Designing an antibody Fv against a DUF3173 domain-containing protein

The target was a DUF3173 domain-containing protein from Lactobacillaceae, or possibly one domain of it: MKKEFVNYKDLRQLGFGDNQARRIIRLAKKKLVEKGYAFYNGKRVGLVPAKAVAEVIGVPFKEDDNF

The starting binder was a pair of heavy and light variable domains: VH: EVQLVQSGAEVKKPGASVKVSCKASGYTFTSYNMHWVRQAPGQGLEWIGGIIPLYGITYYRRKFQGRVTMTADTSTSTVYMELSSLRSEDTAVYYCARQYHNLEKLLGYLDYWGQGTLVTVSS VL: DVQVTQSPSSLSASVGDRVTITCRSSQSLSSGLFVNTLSWYLHKPGKAPQLLIYDVSKRASGVPDRFSGSGSGTDFTLTISSLQPEDFATYYCLQARVTSYTFGQGTKVEIK

Computed backbone of the complex, before any changes:
């Protein structure tokens, strides 16, 4: 199964610094809350959909329909 | 028409800093990432780093980490690159380049380039 | 860290020749969570680099059809089917990963 959710550690492994990785996660959560996904308003929510991150950083997430 | 217009040539002494500007026009500035690439005399192209102008999020090649700062001013559609602690090997032509963004096929390629800014570091 | 190596580093050719330049990456385009890609650029002294090929094989607007790109995984090729006088330049491949953009060292194409 392909990973569809990411946290700040995943973004650090991509090459973002710690502060930038955490900021990207925060921005992705904010976008999701603005779209009506109130779950992501929680402070302890550290995993976000990779598609939300892709929107923030301007890089598409690999999609794979194989389950 | 997309245009990236860079600031003029600079001559600096070792240890100084230089700040190069890149003014964008002809597109929605905050919808595209911007990159900086340089070429030293007799050398190939070298990627320095990139910036997400909407958020001010930056990422730098490791070799420049700690010496480079990229910023964006969305009110003037301008990206800046500042390189500090200059050395003679930093003598190069510096280019800004726009990363193409297509929501269906966002790909990391550099479709429009600035005219280049020569930075000369000499004592 | 990603290593990108072009071959050859330079070549001499005549107008009308078929030219092939290869680009090899230490990491596959298919690795990682986000889309990675390979693109090709032409660079002449005194001019800004120019995008030739994006997404491995697609020609940028205004690029003649004598330029073609191919490849997958770690191995990629730029082909110029019939070299023209304006094609004498240095060519670069670029592997782009989210925060890691790596140019090949370049291939200088000189007139014979």
């Amino acid at each position: 199964m392909k990973k569809e959710f990411v946290n700040y550690k995943d973004l650090r492994q991509l090459g973002f610094g710690d502060n930038q990785a955490r900021r990207i996660i925060r921005l992705a959560k904010k976008k999701l809350v603005e779209k009506g996904y109130a779950f992501y308003n929680g402070k302890r929510v550290g995993l976000v959909p990779a598609k939300a991150v892709a929107e923030v950083i301007g890089v598409p997430f690999k999609e794979d329909d194989n389950f | 028409e997309v245009q990236l217009v860079q600031s003029g040539a600079e001559v600096k002494k070792p240890g100084a800093s230089v700040k190069v500007s890149c003014k964008a026009s002809g597109y929605t500035f905050t919808s595209y990432n911007m990159h900086w690439v340089r070429q030293a005399p007799g050398q190939g192209l070298e990627w320095i780093g990139g910036i997400i102008p909407l958020y001010g999020i930056t990422y730098y090649r490791r070799k420049f980490q700690g010496r480079v700062t990229m910023t964006a001013d969305t009110s003037t559609s301008t990206v800046y690159m500042e390189l500090s602690s200059l050395r003679s090997e930093d003598t190069a032509v510096y280019y800004c380049a726009r990363q193409y963004h297509n929501l269906e096929k966002l790909l990391g390629y550099l479709d429009y380039w600035g005219q280049g800014t020569l930075v000369t570091v000499s004592s | 860290d990603v290593q990108v190596t072009q071959s050859p580093s330079s070549l001499s050719a005549s107008v009308g020749d078929r030219v092939t330049i290869t680009c090899r990456s230490s990491q596959s385009l298919s690795s990682g969570l986000f889309v990675n890609t390979l693109s090709w650029y032409l660079h002449k002294p005194g001019k800004a680099p120019q995008l030739l090929i994006y997404d491995v094989s697609k020609r940028a607007s205004g690029v003649p059809d004598r330029f073609s790109g191919s490849g997958s995984g770690t191995d990629f090729t730029l082909t110029i089917s019939s070299l023209q006088p304006e094609d004498f330049a240095t060519y670069y491949c670029l592997q782009a990963r989210v925060t890691s953009y790596t140019f090949g060292q370049g291939t200088k194409v000189e007139i014979k």

The site combined a helical surface, including L14, Q20, R23, I24 and L27, with the nearby loop residue F16 and a stretch running from A50 out into the loop at G58 to K62. The binder's CDR-H2 faced F16 to L27, CDR-L3 met L14 and F16, and CDR-H3 and CDR-L1 shared the loop around P60.

Binder residues are marked heavy or light and numbered sequentially along each chain; unmarked residues belong to the target. Every structure was predicted, and every effect rests on a computed rating of the interface, not a measurement. Each candidate was built on and compared with the working design, the best one so far.

Candidate 1 changed I to L at heavy position 57, where isoleucine lay against F16, Q20 and I24. The ranking hardly moved, and isoleucine stayed. Leucine rested on R23 instead, suggesting that a similarly sized hydrocarbon could find a comparable fit.

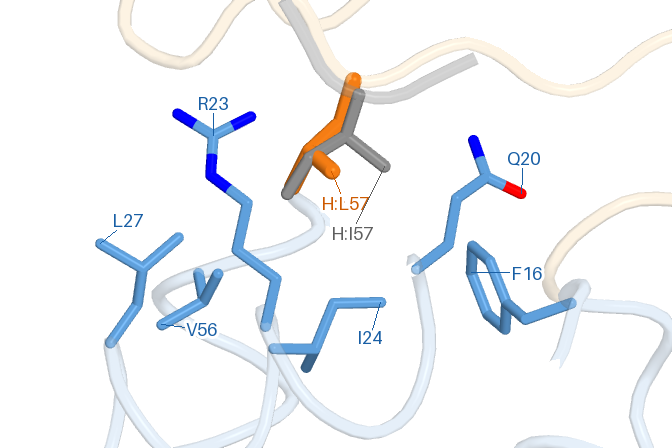
I to L at heavy position 57, with the old side chain gray, the new one orange and target residues, including F16, R23 and I24, blue. Here and below, any dashes link polar atoms that lie close in one sampled model; the description keeps to bonds found in a majority of the models.

Candidate 2 combined I to Y at heavy position 57, T to S at heavy 58 and L to H at heavy 106. The isoleucine had touched F16, Q20 and I24, the threonine had hydrogen-bonded to Q20, and the leucine had covered G58 to P60. It ranked worse. The complex could not be modelled confidently, leaving the cause unresolved.

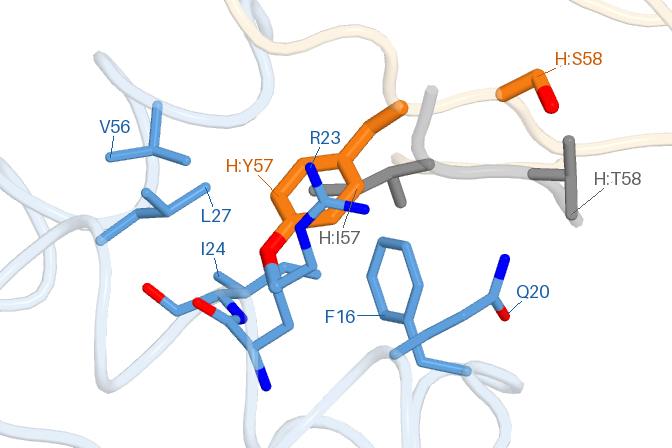
I to Y at heavy position 57 and T to S at heavy 58, near F16, Q20 and I24.

Candidate 3 changed L to K at heavy position 106, replacing the leucine over G58, V59 and P60. It was a better predicted binder and became the working design. Lysine only grazed P60, and light S31 lost a backbone hydrogen bond to K62, so the contacts did not explain the gain.

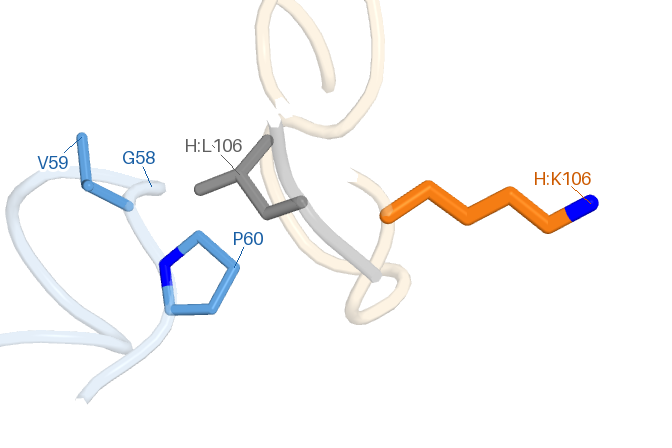
L to K at heavy position 106, beside G58, V59 and P60.

Candidate 4 changed Y to R at heavy position 55, whose ring met L27 and V56 while its backbone bonded to R23. The calculation disfavored it. No reliable pose emerged, but a charged side chain plausibly suited those nonpolar neighbors poorly.

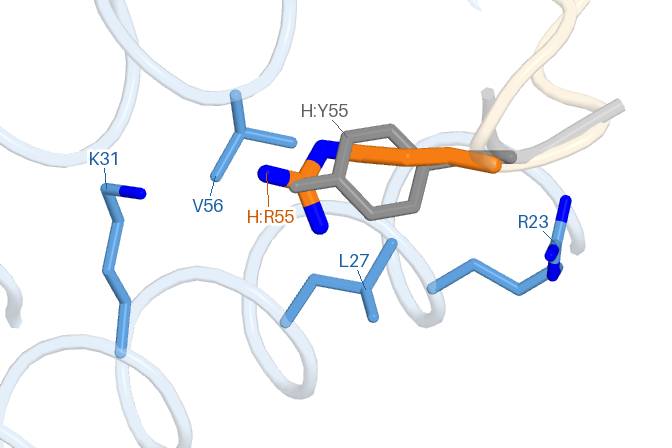
Y to R at heavy position 55, with R23, L27, K31 and V56.

Candidate 5 changed V to I at light position 35, which touched P60 and K62 and shared a backbone hydrogen bond with P60. It ranked about level, so valine remained. Isoleucine preserved those interactions and reached F61, apparently without net benefit.

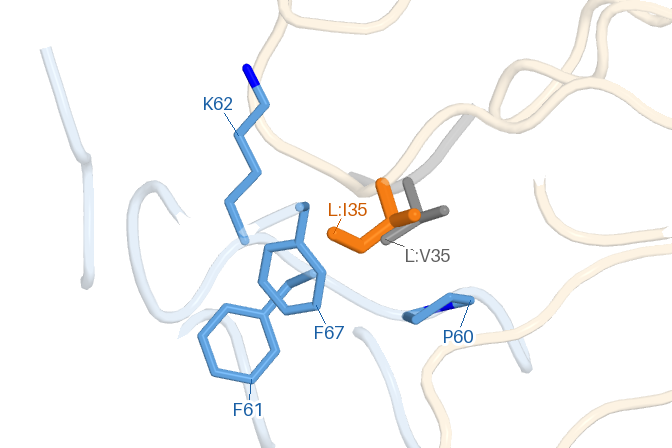
V to I at light position 35, beside P60, F61 and K62.

Candidate 6 changed I to Q at heavy position 57, the isoleucine facing F16, Q20 and I24. This was a far poorer predicted binder. Its pose was uncertain, but given the tolerance for leucine, a polar amide probably fitted badly against this largely hydrophobic patch.

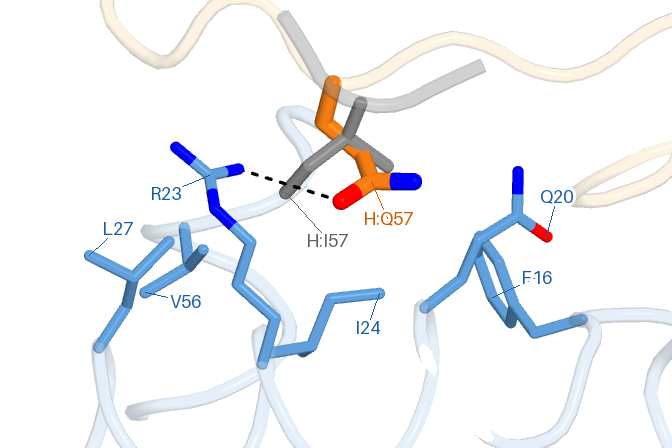
I to Q at heavy position 57, near F16, Q20 and I24.

Candidate 7 changed L to I at light position 33, which contacted K3 and F61 and paired its backbone with that of K62. The score was much the same, and leucine was retained. Isoleucine touched V6 instead, while heavy Q99 gained a hydrogen bond to the G58 backbone, perhaps offsetting the lost contacts.

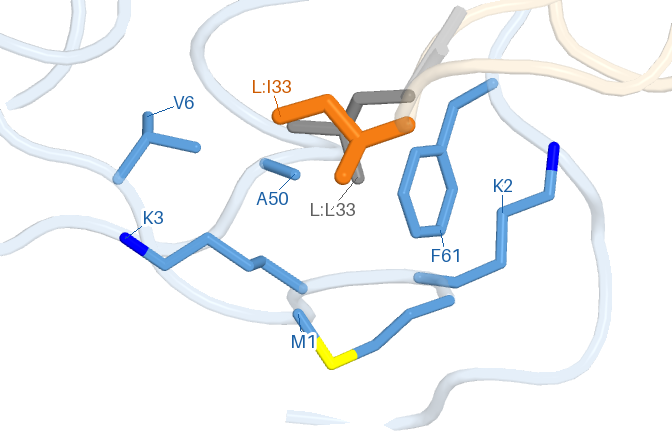
L to I at light position 33, with K3, V6 and F61.

Candidate 8 combined K to R at heavy position 105, A to I at light 96 and Y to F at light 101. None of the old residues steadily touched the target, though the lysine sat near the like-charged K51. It ranked far better, and all three mutations entered the working design. The new residues made no steady contact either, but heavy K106 now lay against P60 and bonded to the F61 backbone, and light S31 regained its bond to K62. The benefit may have come from repositioned loops or eased repulsion, and no single mutation could be credited.

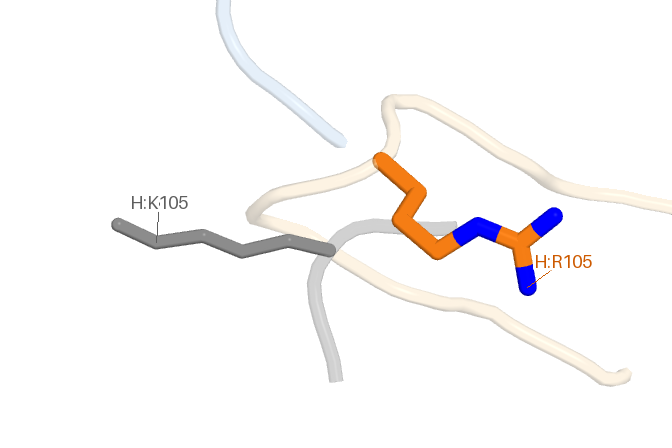
K to R at heavy position 105, with the old binder overlaid on the new pose and no target residue near enough to draw.

Candidate 9 combined G to T at heavy position 56, S to D at light 31 and L to Y at light 33. The glycine had brushed Q20 and R23, both light residues had backbone bonds to K62, and the leucine had touched K3. It was far inferior by the score. Those contacts survived and tyrosine added V6 and D10, but heavy L103 left A54 and heavy K106 lost its F61 bond, hinting at a disturbed CDR-H3.

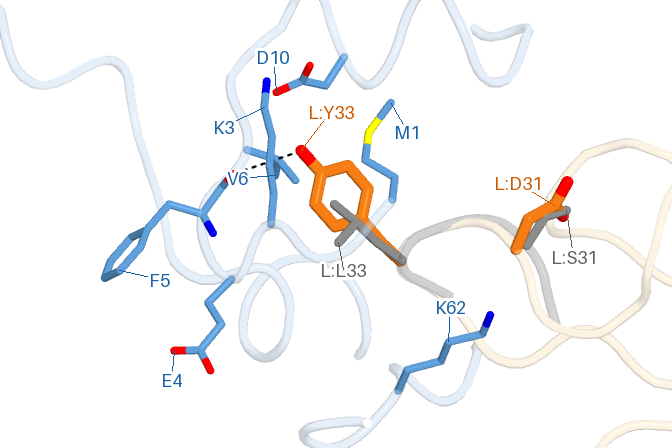
L to Y at light position 33 and S to D at light 31, with K3, V6, D10 and K62.

Candidate 10 paired K to G at heavy position 106 with G to S at light 32. The lysine had engaged P60 and F61, and the glycine backbone had bonded to K62. The calculation strongly disfavored the pair. Both new residues merely skimmed the target, so a looser hold on its loop was the likely cause.

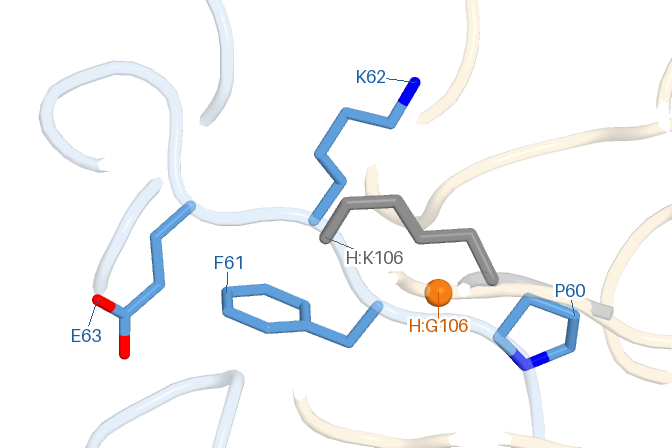
K to G at heavy position 106, beside P60, F61 and K62.

Candidate 11 combined Y to N at heavy position 55, G to V at light 32 and V to Y at light 98. The tyrosine had met R23, L27 and V56, the glycine K62, and the valine L14 and F16. It ranked far worse. Heavy N55 and light Y98 made new hydrogen bonds to the target backbone, but light V32 lacked the K62 bond, and heavy I57 and heavy Y59 left F16. The larger ring at light 98 may have crowded them away.

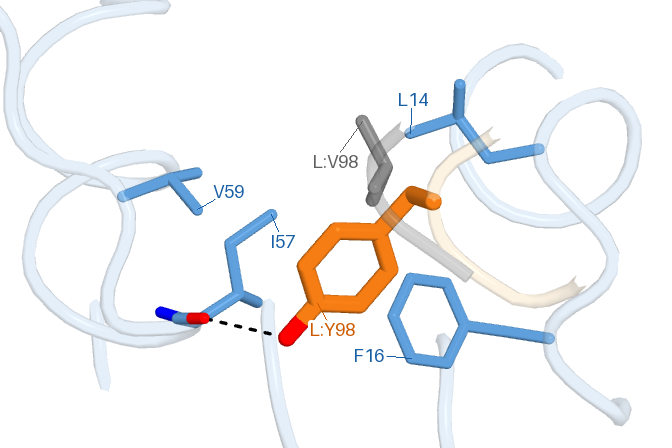
V to Y at light position 98, among target L14, F16, I57 and V59.

Candidate 12 changed F to Y at light position 34, whose ring occupied a pocket of L14, V53, A54, V59 and F61. The result was a poorer predicted binder. Tyrosine kept every neighbor and added contact with A50, including a hydrogen bond to its backbone. The contacts did not explain the decline, although burying a hydroxyl can cost as much as its bond returns.

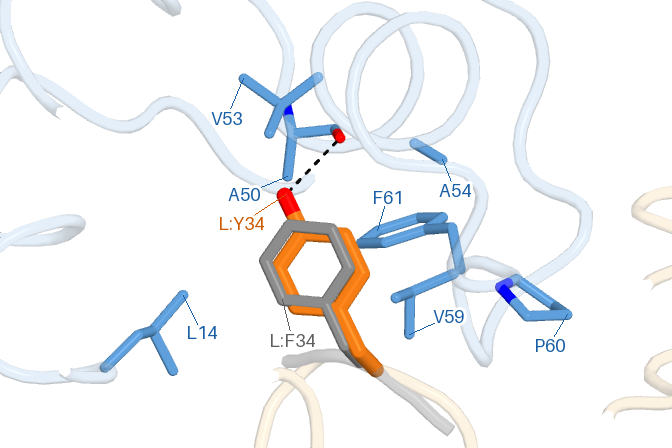
F to Y at light position 34, among L14, A50, V53 and F61.

Candidate 13 paired H to N at heavy position 101, which rested on G58, with K to A at heavy 106, which held P60 and F61. By the score it was far inferior. Asparagine bonded to the G58 backbone, but alanine scarcely reached P60, and light S31 and light L33 lost their K62 bonds. Shortening the lysine was again a suspect, though never tested alone.

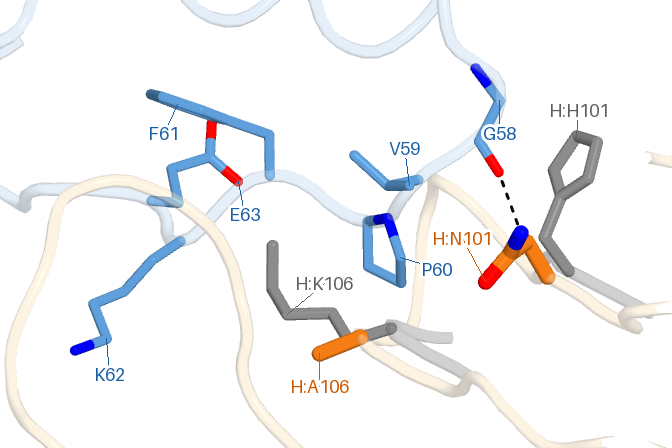
K to A at heavy position 106 and H to N at heavy 101, along G58 to E63.

Candidate 14 combined H to F at heavy position 101, L to G at heavy 103 and T to I at light 99. The histidine had touched G58, and the leucine A54, E55, V59 and P60; the threonine had bonded to the L14 backbone. It was strongly disfavored. Phenylalanine added V59, but glycine made no steady contact, isoleucine could not form the L14 bond, and bonds to F61 and K62 disappeared. Several losses probably added up.

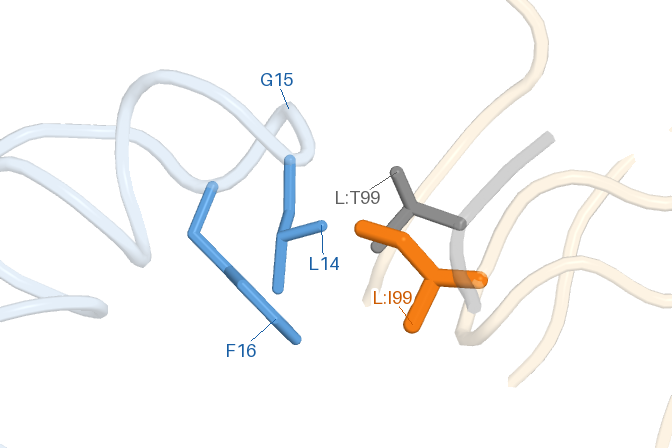
T to I at light position 99, beside L14, G15 and F16.

Candidate 15 changed only T to I at light position 99, where threonine touched G15 and F16 and bonded to L14. It ranked worse. Isoleucine lay against all three, but that packing apparently could not replace the hydroxyl's hydrogen bond. The smaller decline suggested that the heavy mutations had also hurt candidate 14.

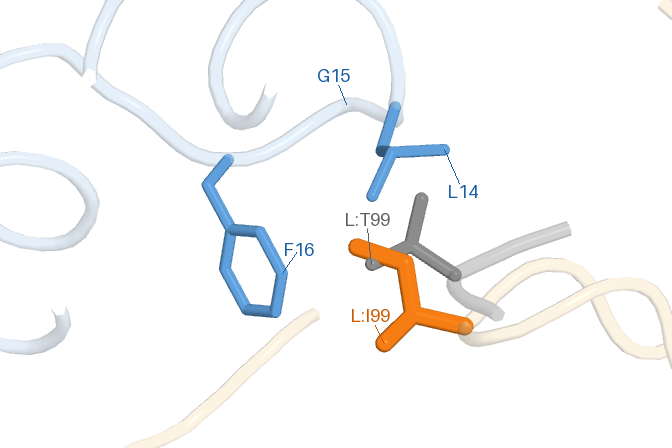
The single mutation T to I at light position 99, with L14, G15 and F16.

Candidate 16 paired G to I at heavy position 108, previously without steady contact, with F to Y at light 34, the ring among L14, V53, A54, V59 and F61. The calculation favored it, and both mutations joined the working design. Isoleucine covered V59 and P60, tyrosine bonded to the A50 backbone, and heavy Q99 and heavy H101 bonded to the G58 backbone. Because tyrosine alone had ranked worse, the isoleucine probably drove the gain by filling space beside the target loop.

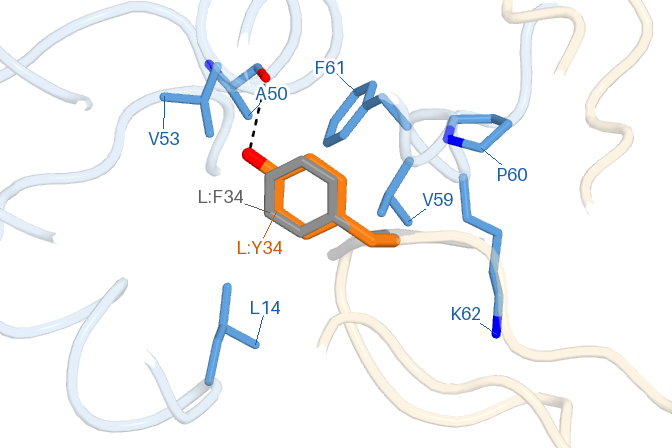
F to Y at light position 34, with L14, A50, V59 and P60.

Candidate 17 combined Y to L at heavy position 55, N to Q at heavy 102 and Y to E at light 34. The heavy tyrosine had met R23, L27 and V56, the asparagine had grazed P60, and the light tyrosine had filled the pocket. It was a poorer predicted binder. Leucine traded V56 for I24, glutamine made no steady contact, and glutamate kept only L14 and V59. Placing a charge in the hydrophobic pocket was a plausible cause, but was not isolated.

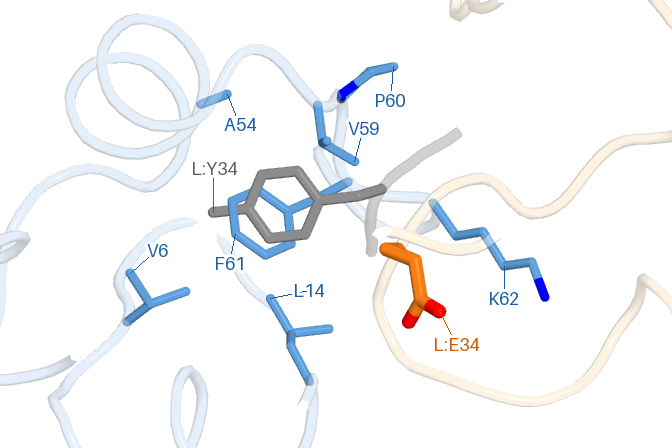
Y to E at light position 34, near L14, A54, V59 and F61.

Candidate 18 combined R to E at heavy position 105, S to E at light 31 and Y to F at light 34. The arginine had lacked steady contact, the serine backbone had bonded to K62, and the tyrosine had bonded to A50. It ranked about the same and was not adopted. Heavy E105 stayed clear of the target, light E31 kept the backbone bond, and phenylalanine filled the pocket, suggesting that the ring mattered more than its hydroxyl.

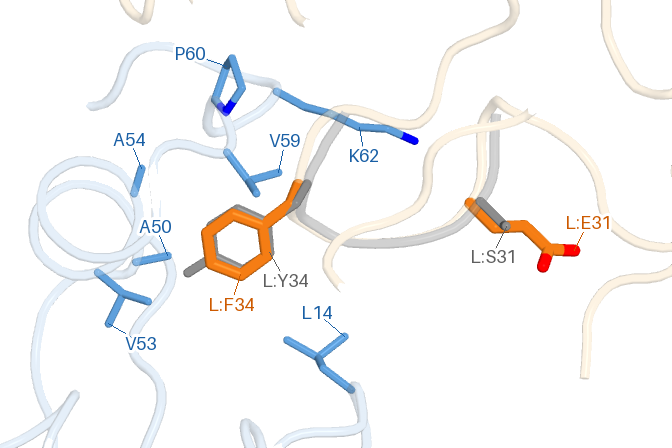
Y to F at light position 34 and S to E at light 31, with L14, A50, V59 and K62.

The best design overall was candidate 16, a far better predicted binder than the start, with a confidently modelled interface. It carried heavy R105, heavy K106, heavy I108, light Y34, light I96 and light F101: VH: EVQLVQSGAEVKKPGASVKVSCKASGYTFTSYNMHWVRQAPGQGLEWIGGIIPLYGITYYRRKFQGRVTMTADTSTSTVYMELSSLRSEDTAVYYCARQYHNLERKLIYLDYWGQGTLVTVSS VL: DVQVTQSPSSLSASVGDRVTITCRSSQSLSSGLYVNTLSWYLHKPGKAPQLLIYDVSKRASGVPDRFSGSGSGTDFTLTISSLQPEDFATYYCLQIRVTSFTFGQGTKVEIK

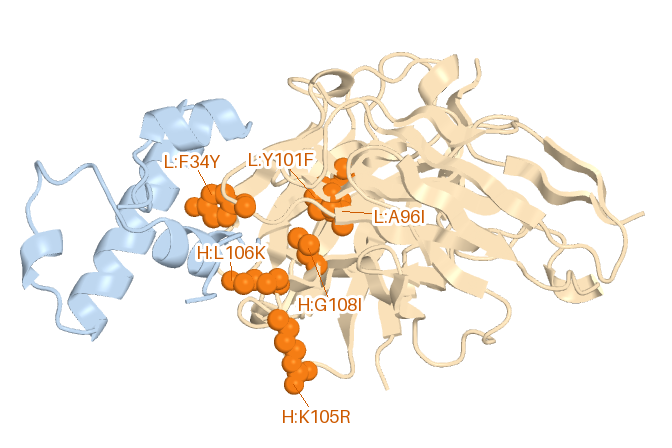
The final complex, with the target pale blue, the binder pale orange and side chains that differ from the start as orange spheres.

Taken together, the predictions favored a binder that held the G58 to K62 loop with both chains. On the heavy side, this meant hydrophobic side chains at 103 and 108 against P60, lysine at 106, and hydrogen-bond donors at 99 and 101 facing the G58 backbone. On the light side, it meant CDR-L1 backbone bonds to P60 and K62, with an aromatic ring at 34 in the pocket. Residues without steady target contact also helped, as the joint mutation of heavy 105, light 96 and light 101 showed.

Across the L14 to L27 surface, the calculation preferred tyrosine at heavy 55, isoleucine or leucine at heavy 57, and threonine's hydroxyl at light 99. It disfavored arginine, glutamine and isoleucine at those respective positions. Shortening heavy 103 or 106, replacing the glycine at light 32 and putting a charge at light 34 also looked worth avoiding, although those mutations appeared only in combinations.